# Exploring a nanobody interface with an archaeal L7Ae-family protein

The target was an archaeal protein of the ribosomal L7Ae/L30e/S12e/Gadd45 family.

Target sequence: MEILIEIKKLIGSEKLIIGADRVLKYLKAGKIEKVILASNCNKDVFGEIEHFANFSEVKIEKLDIPNDELGTVCKKPFSVAVVGILK

Starting nanobody, numbered sequentially along the chain: QVQLVETGGGLVQPGGSLRLSCTASGFTFSKQFMTWYRQAPGKQRELVAVISGSGNYKNYTDSVRGRFTISRDNTKNMVYLQMNSLKPEDTAVYYCNVLISDSWGQGTQVTVSS

Backbone model:
Amino acid sequence: MEILIEIKKLIGSEKLIIGADRVLKYLKAGKIEKVILASNCNKDVFGEIEHFANFSEVKIEKLDIPNDELGTVCKKPFSVAVVGILK
Amino acid sequence: QVQLVETGGGLVQPGGSLRLSCTASGFTFSKQFMTWYRQAPGKQRELVAVISGSGNYKNYTDSVRGRFTISRDNTKNMVYLQMNSLKPEDTAVYYCNVLISDSWGQGTQVTVSS
Repeated sequence: MEILIEIKKLIGSEKLIIGADRVLKYLKAGKIEKVILASNCNKDVFGEIEHFANFSEVKIEKLDIPNDELGTVCKKPFSVAVVGILK
Repeated sequence: QVQLVETGGGLVQPGGSLRLSCTASGFTFSKQFMTWYRQAPGKQRELVAVISGSGNYKNYTDSVRGRFTISRDNTKNMVYLQMNSLKPEDTAVYYCNVLISDSWGQGTQVTVSS
């Protein structure tokens, strides 16, 4: 439950990064504190996130929420599989 | 505008049960995550339970897990909290809300006392 509240607090701020491509970009730049994954996140996407997270102290948290519902939590009209929180 | 009306509170003995109801309007209810919060005197409001729009995801704070059940009826725009095995520490004003909202109703008082 606490991760859902964390996302809510950051909606609309620059610290909340939406989408796999954007999260990977910031992750490679060393700017990500935490990555949050939908329960049905694509296996290849998860593998890329995990690969780059191993180079830094990035927390990965996988939710029991599918990508359509994670999109709702983020106030997006589309499915969201990956969310990042900046340092 | 979002409107949330909580009902079903009352005075109950320890070990008893209550069922709270929340009537919601002013938004697309079936798509939104709904919550129950509570606030005891002198304490901060705390999240108690959450339910997804579909009802397929539910979660609870540890202190109520196994005793409280959140549910919803999307045809009636209602959220429920079934509270079993009530304890004095459950005494609080209970509020329902949309997860992503900061607007609060009046809440409903639950008092667990001998």

Every structure and change in binding described here was predicted by computer rather than measured at the bench.

## 1. Positions 32, 58 and 100

We begin with a nanobody variant that had glutamate in place of Gln32, arginine in place of Lys58 and valine in place of Ile100. In CDR1, Gln32 had grazed the target's Thr72, while Lys58 in CDR2 had no lasting contact. Ile100 in CDR3 had rested against target Lys75.

Predicted affinity decreased sharply, and no reliable binding arrangement emerged to show why. The starting design remained our reference, the best so far and the basis for further mutations.

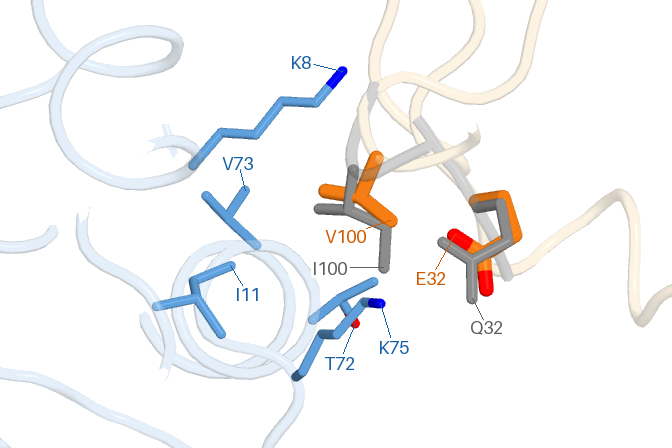
Valine in place of Ile100 and glutamate in place of Gln32, with old side chains gray, new ones orange, and target Lys8, Ile11, Thr72, Val73 and Lys75 blue. Throughout, dashed lines are the polar contacts of just the one model drawn; the text goes by what most predictions agree on, which may be fewer bonds.

## 2. Positions 54, 59 and 101

Next came glutamine in place of Ser54, serine in place of Asn59 and glycine in place of Ser101. On the target, Ser54 had hydrogen-bonded to Glu69, Asn59 had leaned on Met1, and the backbone of Ser101 had bonded to Lys8.

Predicted affinity decreased. Ser59 still met Met1, but Gln54 let go of Glu69 and Gly101 only brushed Lys8. The binder also lost Ser52's hydrogen bond to Glu69 and Asp102's salt bridge to Lys8, so weakened polar anchoring was a likely cause.

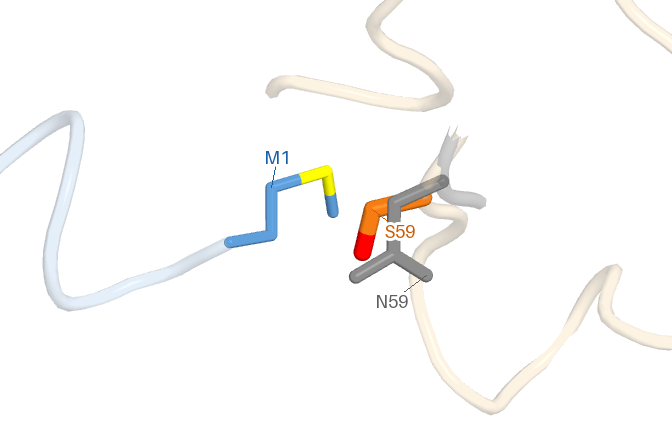
Serine in place of Asn59, beside target Met1.

## 3. Positions 33, 52 and 59

This variant had tyrosine in place of Phe33, asparagine in place of Ser52 and serine in place of Asn59. Phe33, in CDR1, had nestled among the target's Leu4, Ile65, Glu69 and Val73. In CDR2, Ser52 had bonded to Glu69 and Asn59 had touched Met1.

The result was a large decrease in predicted affinity, with no dependable complex. Burying tyrosine's hydroxyl in a mostly oily patch may have been costly, though the other mutations could have contributed.

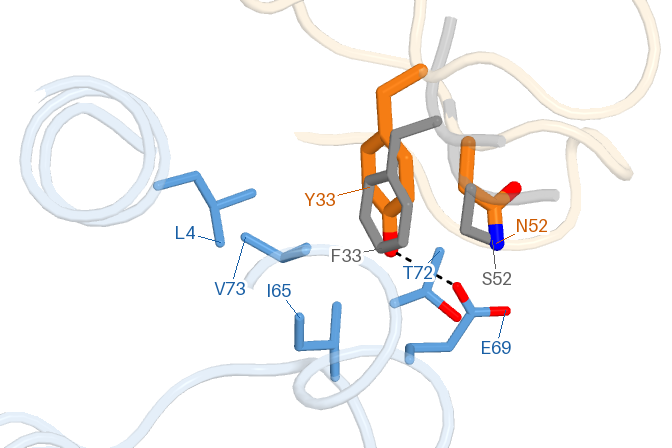
Tyrosine in place of Phe33 and asparagine in place of Ser52, near target Leu4, Ile65, Glu69 and Val73.

## 4. Positions 32, 33 and 100

Here we had glutamate in place of Gln32, leucine in place of Phe33 and threonine in place of Ile100. The original residues had, respectively, skimmed target Thr72, covered the patch around Ile65 and Val73, and lain against Lys75.

Predicted affinity decreased steeply, and the nanobody could not be placed with confidence. Leucine and threonine both offered less nonpolar surface than their predecessors, which plausibly loosened the fit.

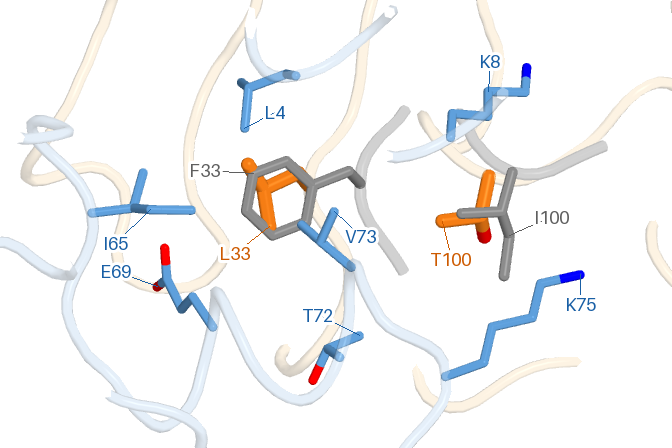
Leucine in place of Phe33 and threonine in place of Ile100, near target Leu4, Ile65, Val73 and Lys75.

## 5. Positions 52, 59 and 100

Now consider lysine in place of Ser52, tryptophan in place of Asn59 and aspartate in place of Ile100. Their target partners had been Glu69, Met1 and Lys75, in that order.

There was a large decrease in predicted affinity, and the binding geometry became uncertain. Lysine near Glu69 and aspartate near Lys75 looked complementary on paper, but charges must line up well to repay the cost of shedding water. The bulky tryptophan may also have interfered.

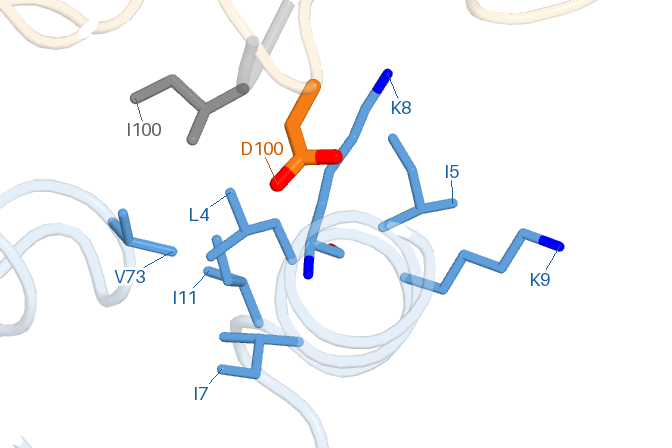
Aspartate in place of Ile100, overlaid on the earlier design's pose near target Leu4, Lys8, Ile11 and Val73.

## 6. Positions 99, 100 and 101

Within CDR3, this variant put phenylalanine in place of Leu99, valine in place of Ile100 and aspartate in place of Ser101. Leu99 had contacted target Leu4, Ile100 had met Lys75, and the backbones of Leu99 and Ser101 had hydrogen-bonded to Lys8.

Predicted affinity increased, and this variant became the reference. Phe99 kept its backbone bond while spreading across Leu4, Ile5 and Lys8 on a target helix. Val100 reached Val73 as well as Lys75, whereas Asp101 only grazed Lys8. Broader hydrophobic contact probably helped, although no mutation was tested alone.

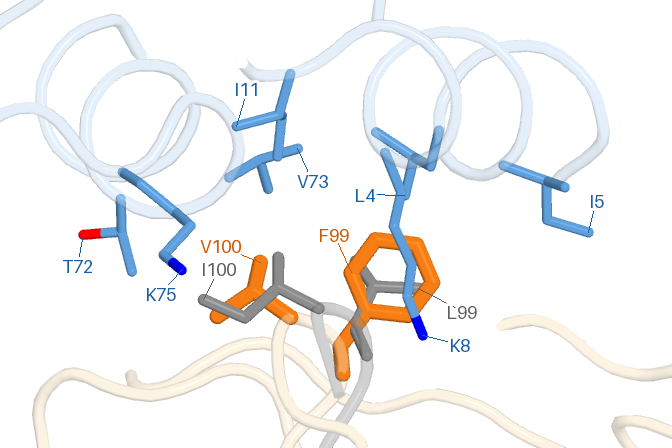
Phenylalanine in place of Leu99 and valine in place of Ile100, with target Leu4, Ile5, Lys8, Val73 and Lys75.

## 7. Positions 31, 56 and 99

Then came arginine in place of Lys31, lysine in place of Asn56 and leucine in place of Phe99. Lys31 had brushed target Thr72, Asn56 had lacked a stable partner, and Phe99 had spanned Leu4, Ile5 and Lys8.

This time predicted affinity decreased. Arg31 and Lys56 gained nothing, and Leu99 kept the backbone bond but packed against Leu4 alone. Elsewhere, the binder's Val100 reached target Ile11 and Asp101 made a backbone bond to Lys8, while Ser54 lost its backbone bond to Glu69. Those gains apparently could not offset the lost bond and the missing ring.

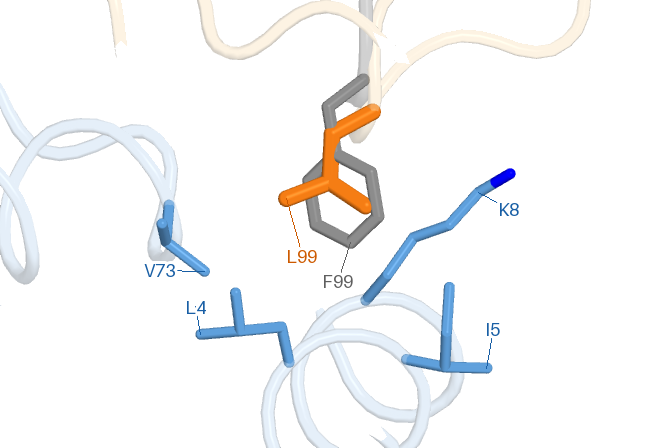
Leucine in place of Phe99, beside target Leu4, Ile5, Lys8 and Val73.

## 8. Positions 33, 99 and 100

This variant carried valine in place of Phe33, serine in place of Phe99 and threonine in place of Val100. Together, the old side chains had covered the target's hydrophobic Leu4, Ile5, Ile65 and Val73.

Predicted affinity decreased greatly, leaving no convincing complex. Removing both rings while adding hydroxyls probably left too little nonpolar surface to match the target's.

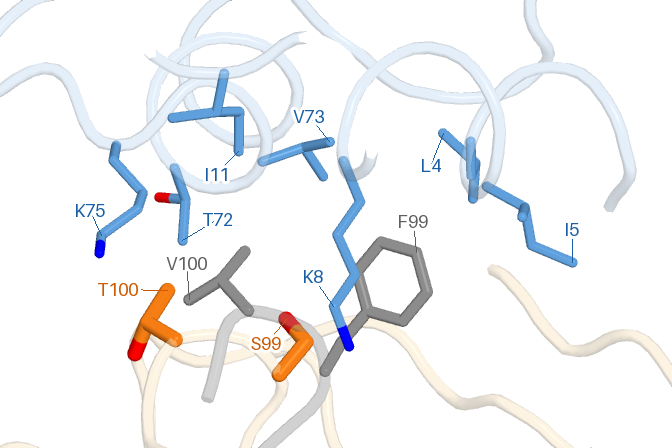
Serine in place of Phe99 and threonine in place of Val100, overlaid on the earlier pose near target Leu4, Ile5, Val73 and Lys75.

## 9. Positions 33, 52 and 59

Take methionine in place of Phe33, alanine in place of Ser52 and aspartate in place of Asn59. Phe33 had contacted target Leu4, Ile65, Glu69 and Val73, with Ser52 bonded to Glu69 and Asn59 against Met1.

The combination decreased predicted affinity. Met33 retained only Leu4 and Val73, and Ala52 touched Glu69 without a hydroxyl to bond with it. Asp59 added a hydrogen bond to the backbone of Met1, seemingly too little compensation.

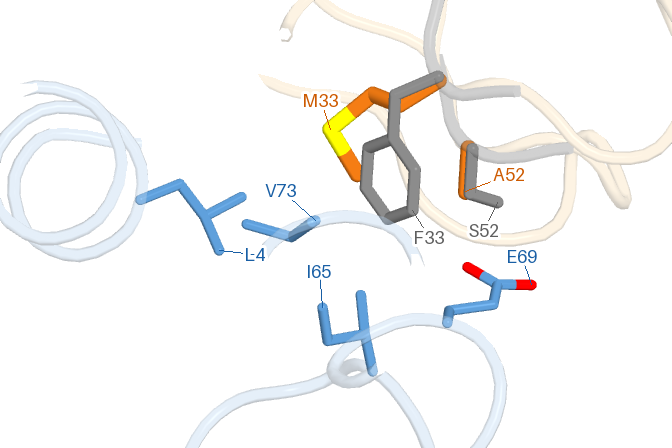
Methionine in place of Phe33 and alanine in place of Ser52, with target Leu4, Ile65, Glu69 and Val73.

## 10. Positions 33, 50 and 54

Next were tyrosine in place of Phe33, isoleucine in place of Val50 and glutamate in place of Ser54. Val50 had rested on target Met1. Phe33 had lain against Glu69 and its hydrophobic neighbours, while Ser54 had hydrogen-bonded to that same glutamate.

A steep decrease in predicted affinity followed, without a trustworthy pose. Glu54 replaced a hydrogen-bond donor with a negative charge that may have repelled Glu69, and the tyrosine hydroxyl was again a suspect.

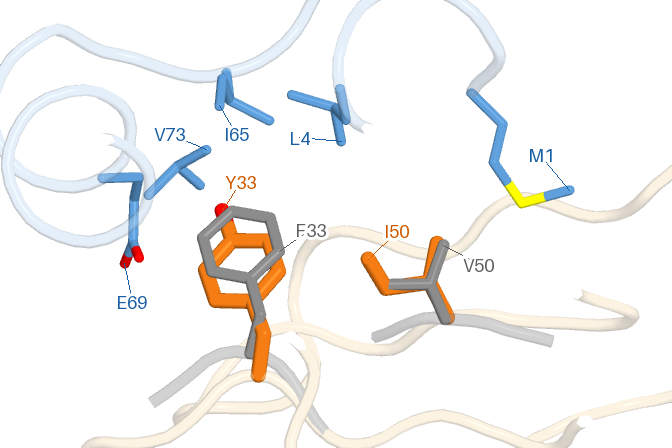
Tyrosine in place of Phe33 and isoleucine in place of Val50, near target Met1, Leu4, Ile65 and Glu69.

## 11. Positions 33 and 100

This variant paired leucine in place of Phe33 with serine in place of Val100. The ring had stretched from target Leu4 to Ile65, Glu69 and Val73, and Val100 had contacted Val73 and Lys75.

Predicted affinity decreased. Leu33 no longer reached Leu4, and Ser100 lost Val73. The binder's Lys31 gained a salt bridge to Asp68 and a backbone bond to Thr72, and its Gly53 gained a backbone bond to Glu69, but Ser52 and Ser54 lost hydrogen bonds to Glu69. The rearranged polar contacts apparently could not replace the hydrophobic ones.

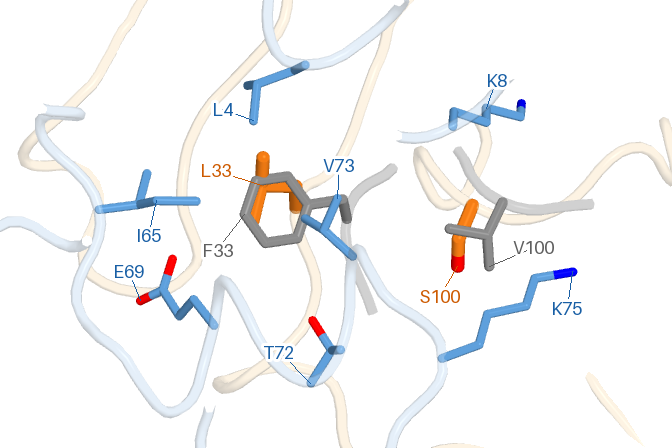
Leucine in place of Phe33 and serine in place of Val100, with target Leu4, Ile65, Glu69, Val73 and Lys75.

## 12. Positions 50 and 102

Here the mutations were leucine in place of Val50 and leucine in place of Asp102. Val50 had touched target Met1, and Asp102 had formed a salt bridge with Lys8.

Predicted affinity increased, and both mutations were carried into the new reference. Leu50 still lay against Met1, while Leu102 merely skimmed Lys8. These contacts did not readily explain the gain. The longer Leu50 may have fitted methionine more snugly, and the salt bridge appeared dispensable in this setting.

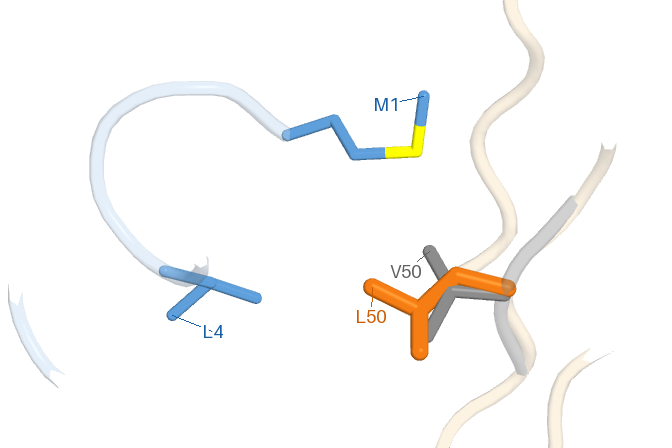
Leucine in place of Val50, beside target Met1 and Leu4.

## 13. Positions 50 and 52

CDR2 then received tryptophan in place of Leu50 and threonine in place of Ser52. Leu50 had sat against target Met1, and in this reference Ser52 only grazed Glu69.

Predicted affinity decreased sharply, and no binding mode stood out as reliable. Tryptophan may have been too large for the space beside Met1, or threonine's extra methyl may have crowded the loop.

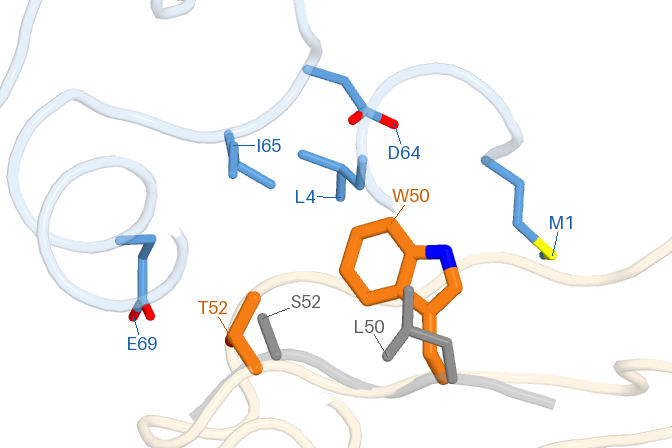
Tryptophan in place of Leu50 and threonine in place of Ser52, near target Met1, Leu4, Ile65 and Glu69.

## 14. Positions 50 and 101

Two starting residues returned, with valine in place of Leu50 and serine in place of Asp101. Leu50 had contacted target Met1, and Asp101 had by now made only glancing contact with Lys75.

The decrease in predicted affinity was large. Val50 still met Met1 and Ser101 brushed Lys8, but the binder's Phe99 lost its contact with Ile5. Such modest changes hardly explained the size of the drop, though position 50 or 101 may have helped to seat that ring.

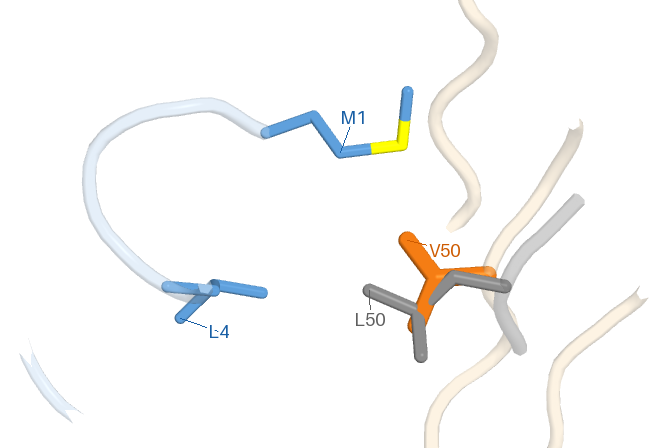
Valine in place of Leu50, beside target Met1 and Leu4.

## 15. Positions 33, 52 and 99

This variant had leucine in place of Phe33, asparagine in place of Ser52 and isoleucine in place of Phe99. In the reference, Phe33 covered target Ile65, Glu69 and Val73, Ser52 lightly touched Glu69, and Phe99 spanned Leu4, Ile5 and Lys8.

Predicted affinity decreased greatly, and the nanobody's placement was uncertain. Leucine and isoleucine preserved hydrophobic character, so the size and flatness of the rings may have mattered too, although Asn52 could have shared the blame.

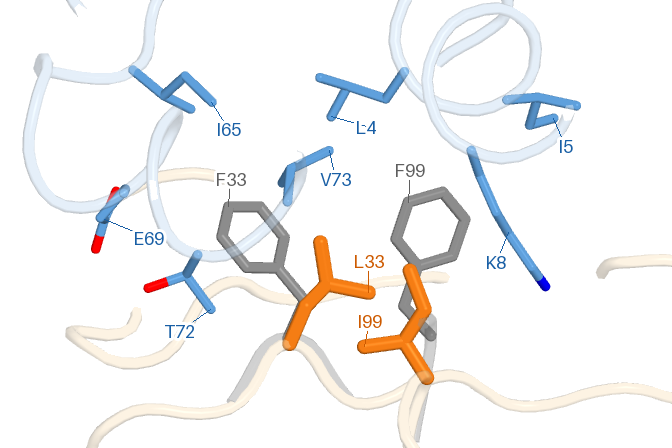
Isoleucine in place of Phe99 and leucine in place of Phe33, overlaid on the earlier pose near target Leu4, Ile5, Ile65 and Val73.

## 16. Positions 57 and 101

We turn to aspartate in place of Tyr57 and glutamine in place of Asp101. Tyr57, in CDR2, had lain across target Leu4, Asp64 and Ile65 and hydrogen-bonded to the backbone of Met1. Asp101 had just reached Lys75.

Predicted affinity showed a steep decrease, with no credible complex. Aspartate lacked tyrosine's reach and surface and may have repelled Asp64, making it the likelier cause.

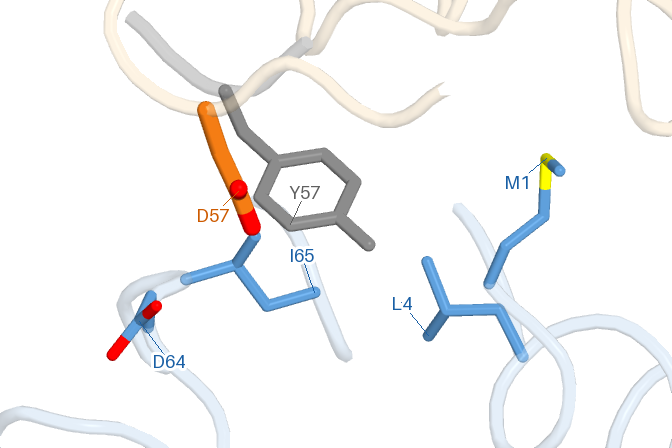
Aspartate in place of Tyr57, near target Met1, Leu4, Asp64 and Ile65.

## 17. Positions 57 and 99

Another pairing put glycine in place of Tyr57 and leucine in place of Phe99. Both rings had touched target Leu4, with Tyr57 extending to Asp64 and Ile65, and Phe99 to Ile5 and Lys8.

Predicted affinity decreased heavily, and the geometry was again unreliable. Leucine at 99 had allowed a defined complex before, which suggested that losing the tyrosine side chain added substantially to the damage.

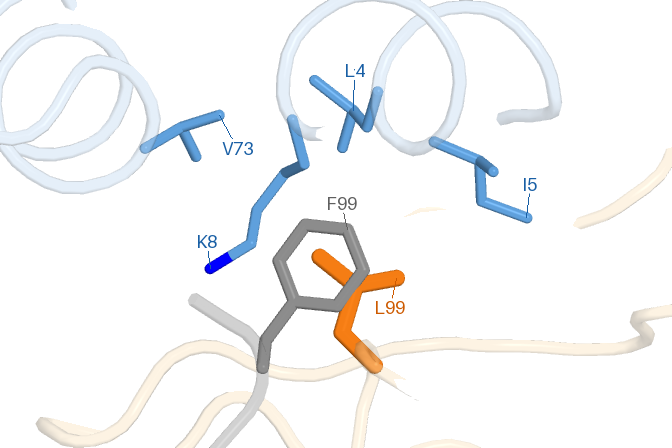
Leucine in place of Phe99, near target Leu4, Ile5, Lys8 and Val73.

## 18. Positions 33, 57 and 99

This variant combined tryptophan in place of Phe33, glutamate in place of Tyr57 and isoleucine in place of Phe99. Between them, these aromatics had covered target Leu4, Ile5, Lys8, Asp64, Ile65, Glu69 and Val73.

The mutations brought a large decrease in predicted affinity and no well-defined complex. Crowding at 33, a negative charge near Asp64 and reduced coverage at 99 were all plausible causes, but could not be separated.

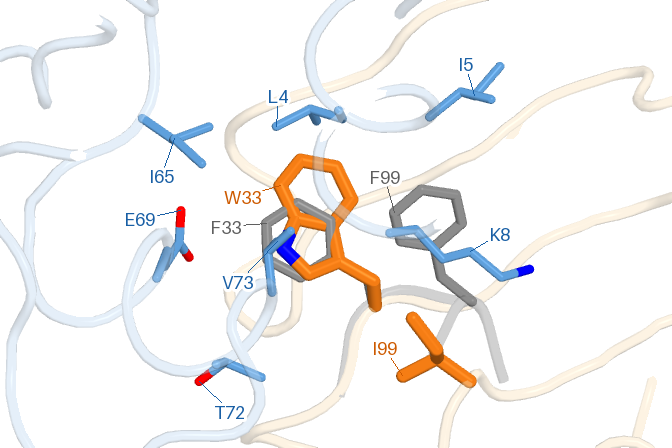
Isoleucine in place of Phe99 and tryptophan in place of Phe33, overlaid on the earlier pose near target Leu4, Ile5, Ile65 and Val73.

## 19. Positions 33 and 52

Now take arginine in place of Phe33 and aspartate in place of Ser52. Phe33 had rested on target Ile65, Glu69 and Val73, and Ser52 had grazed Glu69.

Predicted affinity decreased sharply, with no dependable pose, and the reference stood. Arginine could in principle have paired with Glu69, but it probably suited the hydrophobic neighbours poorly, while Asp52 risked repelling that glutamate.

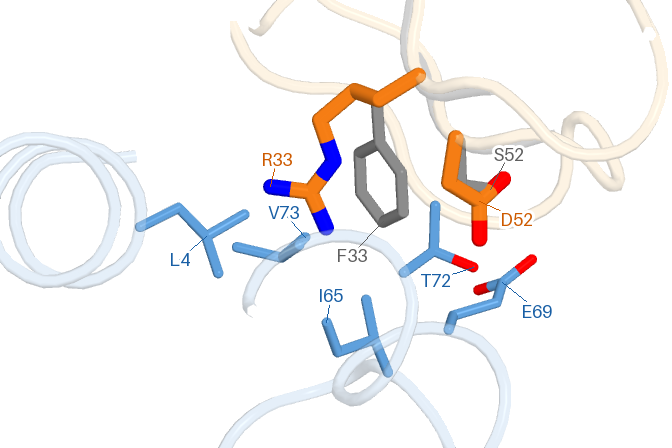
Arginine in place of Phe33 and aspartate in place of Ser52, overlaid on the earlier pose near target Ile65, Glu69 and Val73.

## What the predictions favored

The best design was variant 12, which differed from the start by Leu50, Phe99, Val100, Asp101 and Leu102. Its predicted affinity was far higher than the starting nanobody's, and its interface was modelled with moderate confidence.

Final sequence: QVQLVETGGGLVQPGGSLRLSCTASGFTFSKQFMTWYRQAPGKQRELVALISGSGNYKNYTDSVRGRFTISRDNTKNMVYLQMNSLKPEDTAVYYCNVFVDLSWGQGTQVTVSS

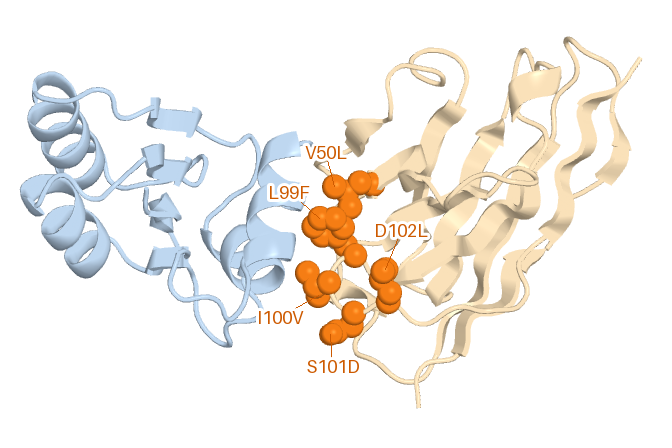
The whole final complex, with the target pale blue, the binder pale orange and side chains that differ from the start as orange spheres.

So what did this target ask of a binder? The predictions favored aromatic rings over its hydrophobic surface: Phe33 against target Ile65, Glu69 and Val73, Tyr57 across Leu4, Asp64 and Ile65, and Phe99 along Leu4, Ile5 and Lys8. Every variant that replaced one of these did worse, though always alongside other mutations.

Around the rings, they favored moderate aliphatic side chains, with Leu50 on target Met1, the unchanged framework Leu47 on Met1 and Ile5, and Val100 on Val73 and Lys75. Asn59 also rested against Met1. Hydrogen bonds completed the fit, from the small Ser54 to Glu69, from Tyr57 to the Met1 backbone, and from the Phe99 backbone to Lys8.

The predictions argued against shrinking the rings, adding bulk or polarity at 33, placing tryptophan at 50, making 100 polar, or bringing acidic side chains to 52, 54 or 57, near the target's Asp64 and Glu69. On this surface, they generally favored well-fitted hydrophobic coverage over an extra salt bridge or hydrogen bond.